# Nanobody substitutions against a DUF3368 domain-containing protein

Target, from Halochromatium glycolicum: MRRDAIVANTGPLIALDGIGQLGLLVRLFDRVLVPKTVAEELTAKQDSQATRLPNELVTVGPTTALDPLLTEMLDPGEAGVIHTALAERLLQVLIDERKGRKLARLYGLQVFGTARLLVEAKRGGLLASVTQSMEAMRSNGYWIDDKILDWAATVAGERT

Starting nanobody (VHH): QVQLQESGGGLVQPGGSLRLSCAASGSDISISIVGWYRQAPGKQREPVAISFLGGETIYAEPVKGRFTISRDNAQNKVYLQMNSLKPEDTAVYYCWLRDLELYVDSWGQGTQVTVSS

The target site combines helical residues P68, L69, E72, M73, A85, L86, L103, L106 and Y107 with loop residues D67, R89, L90, L91 and L109. It is mostly hydrophobic, with scattered charges.

All structures and changes in binding are computed, and none has been checked by experiment. Numbering is sequential along each chain rather than by an antibody scheme. Substitutions are always in the binder, and each mutant is built on and compared with the baseline, the best design so far.

## 1. F52Y+R98D+Y103E

The predicted effect is negative. In the starting design, binder F52 rests against target L106 and Y107, while binder R98 and Y103 meet target L86 and L91 respectively. The mutant has no reliable pose, but carboxylates plausibly suit those leucines poorly.

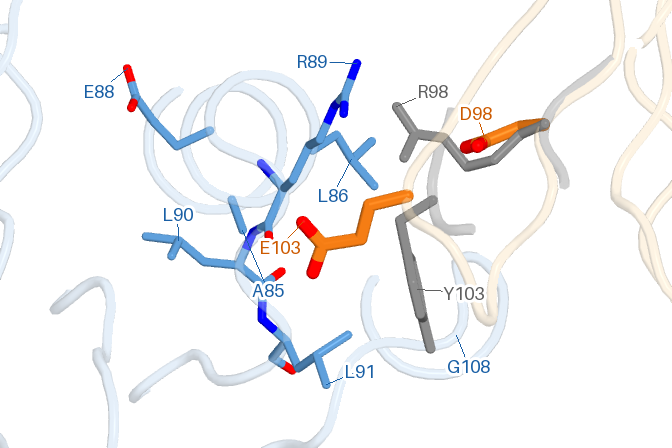
Y103E and R98D overlaid on the earlier pose near target L86, R89 and L91, with old side chains gray, new ones orange and target residues blue. Here and below, any dashes link polar atoms that lie close in one sampled model; the description keeps to bonds found in a majority of the models.

## 2. F52W+E56L+R98E

This mutant is predicted to diminish binding. It alters the binder residues that lie against target L106, Y107 and L86. Its placement is uncertain, so contacts cannot identify the cause.

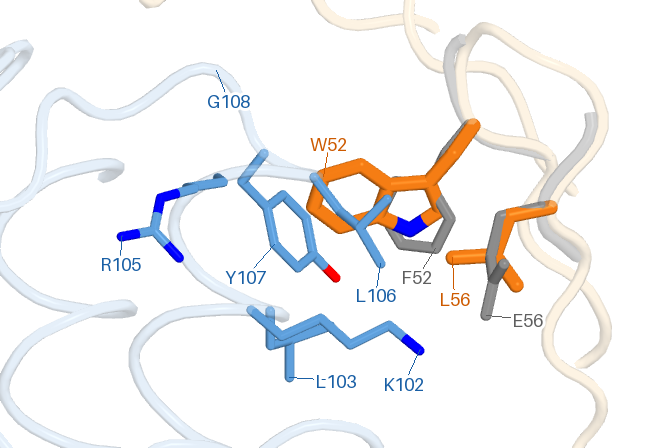
F52W and E56L overlaid on the earlier pose near target L106 and Y107.

## 3. E56Q+R98K+L100G

The result is a predicted loss. Lysine keeps the charge near target L86, while glycine removes a side chain that grazes target Y107. No dependable pose emerges to explain the result.

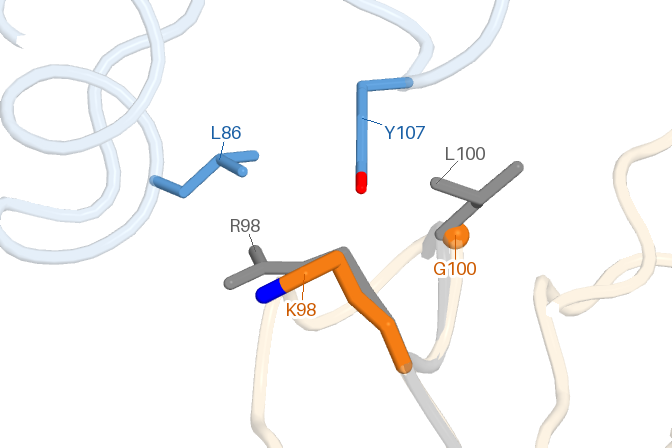
R98K and L100G overlaid on the earlier pose near target L86 and Y107.

## 4. I33P+R98A+Y103K

Again the predicted effect is negative, and the starting design remains the baseline. The replaced side chains contact target Y107, L86 and L91. Losing their nonpolar surface may matter, though the mutant cannot be placed with confidence.

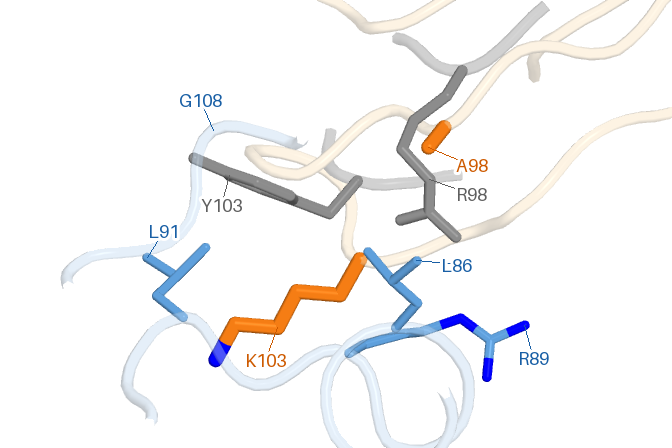
Y103K and R98A near target L86, R89 and L91.

## 5. Y103R+V104S

This pair brings a large predicted gain and becomes the baseline. Binder R103 keeps the tyrosine's contact with target L91, and also lies along target R89 and hydrogen-bonds to its backbone. Binder position 104 only brushes R89 before and after, so arginine is the likelier contributor, although it is not tested alone.

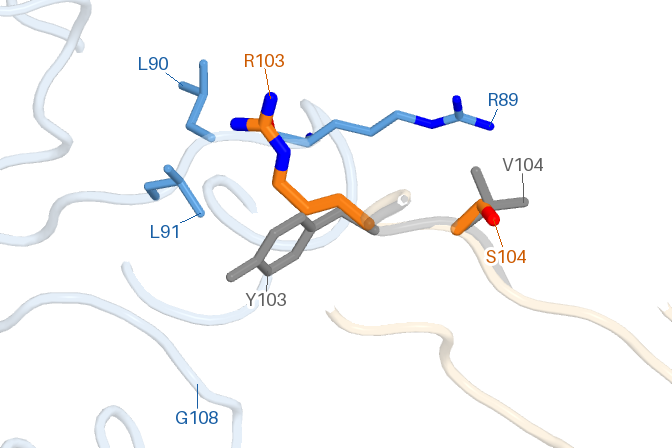
Y103R and V104S near target R89, L90 and L91.

## 6. I50V+W96Y+L102D

These substitutions are predicted to boost binding and are carried forward. Binder V50 retains contact with target L69, and binder Y96 lightly touches target Y107 where tryptophan has no steady partner. Binder position 102 goes from grazing target R89 to forming a backbone hydrogen bond with it.

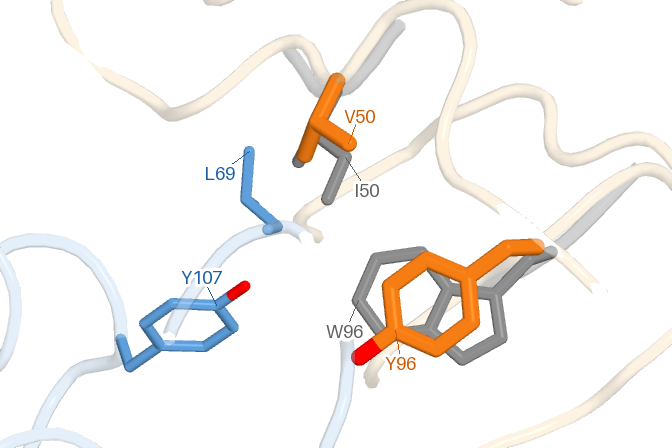
I50V and W96Y near target L69 and Y107.

## 7. V50I+D102L+S104V

Predicted binding is essentially unchanged, so the baseline stays. These reversions loosen contact with target L69 and remove the backbone hydrogen bond to target R89, suggesting that neither change is decisive. Binder Y96 and R103, both still present, may account for much of the earlier gains.

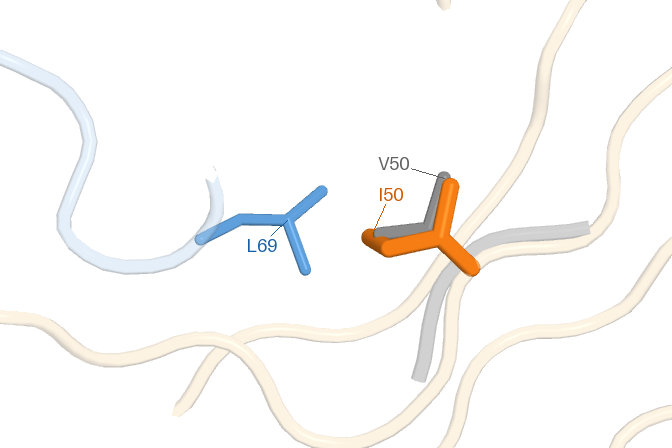
V50I beside target L69.

## 8. I33F+D102S

A large predicted loss follows. Binder F33 contacts target Y107 as isoleucine does, while binder S102 loses the backbone hydrogen bond to target R89. Mutant 7 tolerates losing that bond, so a poorly fitting ring at position 33 is the stronger suspect, though the contacts do not show a clash.

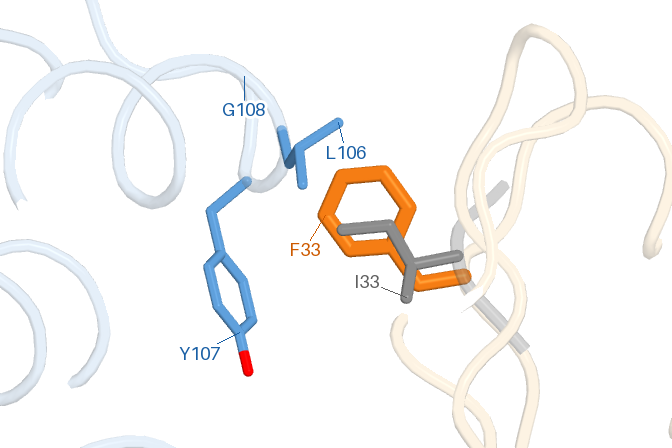
I33F near target L106 and Y107.

## 9. I31T+R98L

The predicted effect is positive, and both substitutions are kept. Binder position 31 has no steady contact in either form. Binder R98 lies against target L86, whereas its replacement meets target Y107, and a bulky, uncharged side chain plausibly suits this nonpolar patch.

Elsewhere, binder Y37 and F52 gain contacts with target P68 and L69 respectively, and binder R103 trades target L91 for L86.

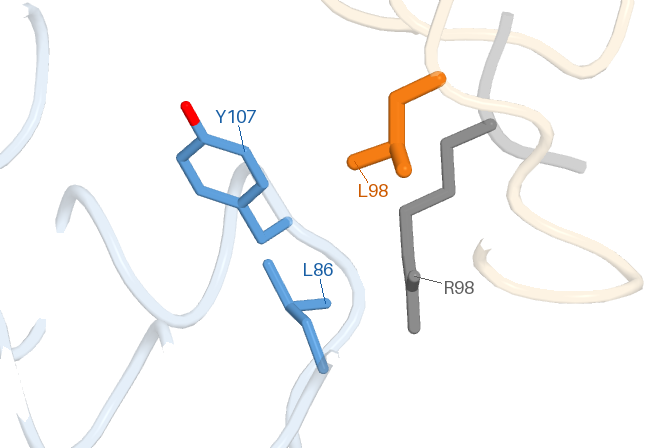
R98L near target L86 and Y107.

## 10. F52Y+R103H

This pair is predicted to diminish binding sharply. In the baseline, binder R103 now hydrogen-bonds to the backbone of target A85 and L90 and lies against L86 and R89. Histidine keeps only the L86 contact, probably for lack of reach.

Binder Y52 gains a hydrogen bond to target Y107 but leaves target L69, and binder I58 loses target M73.

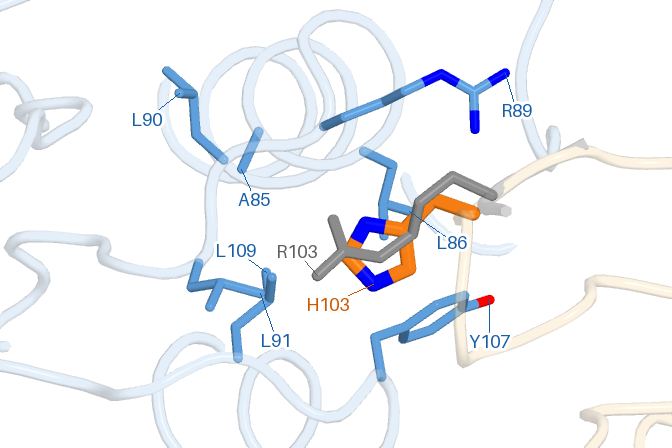
R103H near target A85, L86, R89 and L90.

## 11. E56D+D102S+D105S

A predicted gain makes this mutant the baseline. Binder D56 stays against target L106 but gives up glutamate's salt bridge to target K102. Binder S102 keeps the backbone hydrogen bond to target R89, and binder position 105 still has no steady partner.

These local changes do not explain the gain. It may reflect new contacts elsewhere, between binder I58 and target L69 and between binder W107 and target P68.

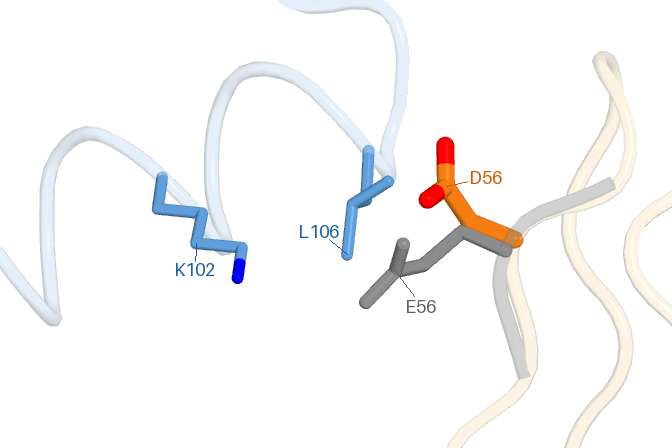
E56D near target K102 and L106.

## 12. I33L+R103W

The predicted effect is strongly negative. Binder L33 still meets target Y107. Binder W103 spreads across target L86, L91, Y107 and L109 but lacks arginine's hydrogen bonds, suggesting that extra hydrophobic contact cannot replace them. The contacts just gained by binder I58 and W107 also disappear.

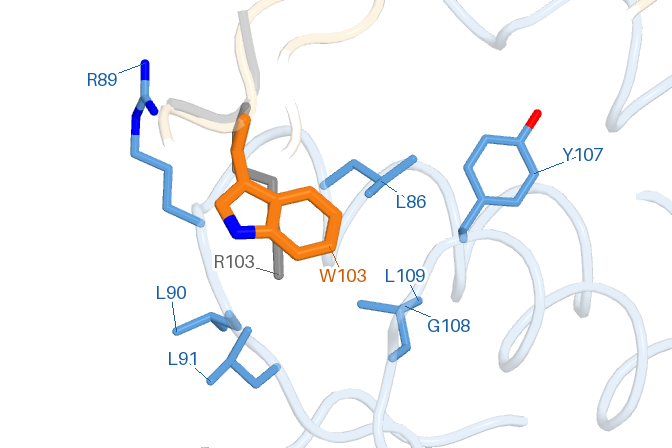
R103W near target L86, L91, Y107 and L109.

## 13. I58W+R103Y

Here the outcome is a predicted loss. Binder W58 adds target E72 to its contacts with L69 and M73. Binder Y103 sits against target L86 and L91 and bonds to the backbone of Y107 and G108 instead of A85 and L90.

Binder L100 gains contact with target Y107, but binder Y37, F52 and W107 lose contacts at target P68 and L69, perhaps because the nanobody shifts.

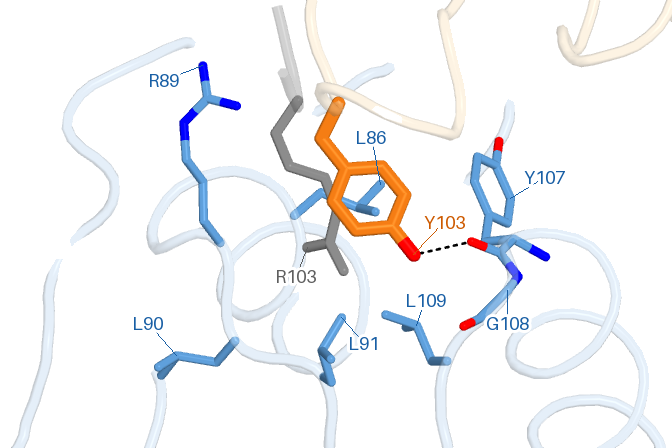
R103Y near target L86, L91, Y107 and G108.

## 14. I58V+S102A

These substitutions are predicted to diminish binding. Binder A102 preserves the backbone hydrogen bond to target R89, while the shorter binder V58 reaches target M73 but no longer L69. That lost contact may outweigh a new hydrogen bond between binder Y96 and target D67.

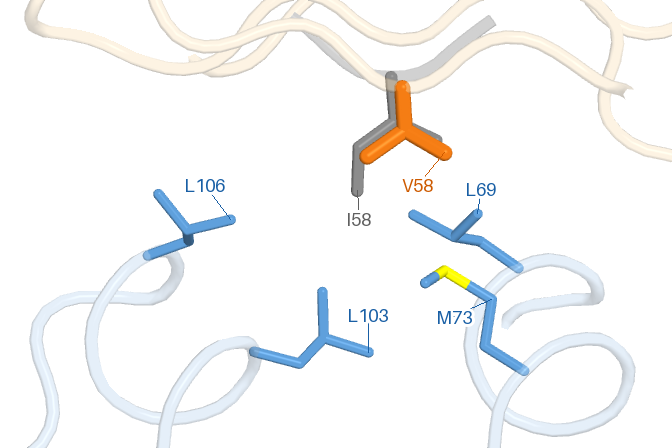
I58V near target L69 and M73.

## 15. F52P+Y96F

The predicted loss is large, and the mutant has no reliable pose. Proline removes a ring that spans target L69, L106 and Y107, and may distort CDR2. Binder Y96 only grazes target D67, so losing its hydroxyl seems the lesser change.

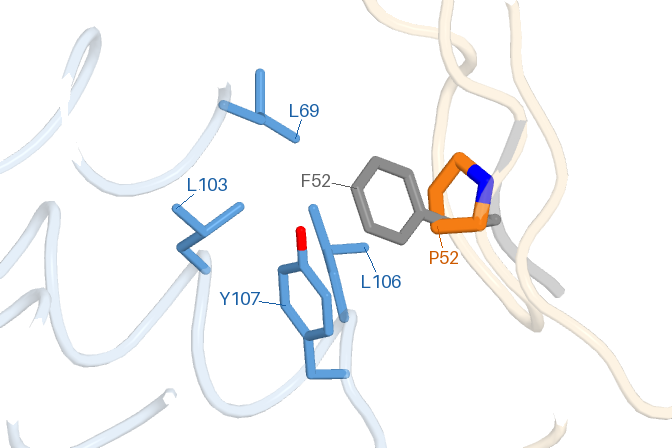
F52P overlaid on the earlier pose near target L69, L106 and Y107.

## Final design and what the predictions favor

Mutant 11 is the best design, with a confidently modelled interface and a large predicted gain over the start. It carries I31T+I50V+E56D+W96Y+R98L+L102S+Y103R+V104S+D105S.

Final sequence: QVQLQESGGGLVQPGGSLRLSCAASGSDISTSIVGWYRQAPGKQREPVAVSFLGGDTIYAEPVKGRFTISRDNAQNKVYLQMNSLKPEDTAVYYCYLLDLESRSSSWGQGTQVTVSS

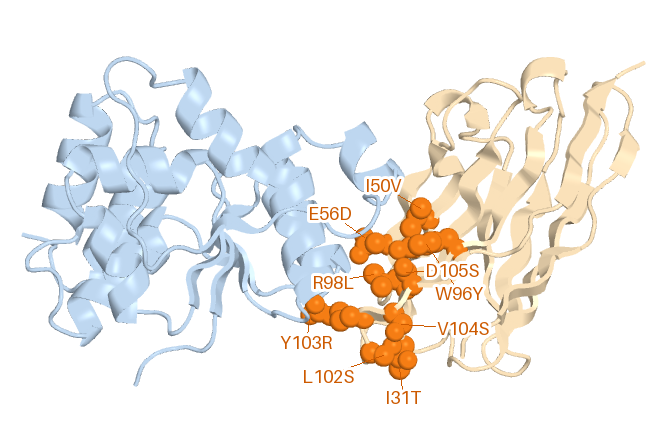
The final complex, with the target pale blue, the binder pale orange and side chains that differ from the start as orange spheres.

The predictions favor a hydrophobic binder face with a polar anchor in CDR3. That anchor is arginine at binder position 103, bonding to the backbone of target A85 and L90. Beside it, binder position 102 makes a backbone hydrogen bond to target R89 that can form with aspartate, serine or alanine.

On the hydrophobic face, the favored binder residues are leucine at 98 against target L86 and Y107, isoleucine at 33 against Y107, phenylalanine at 52 across L69, L106 and Y107, and isoleucine at 58 over L69 and M73. Binder framework residues Y37, P47, V50 and W107 cover the target around P68 and L69, with Y37 hydrogen-bonding to target D67.

In the binder, the predictions argue against replacing R103 or F52, changing the shape of I33 or I58, and placing charged or very small residues at 98. Every mutant combines substitutions, so these single-position preferences remain inferences.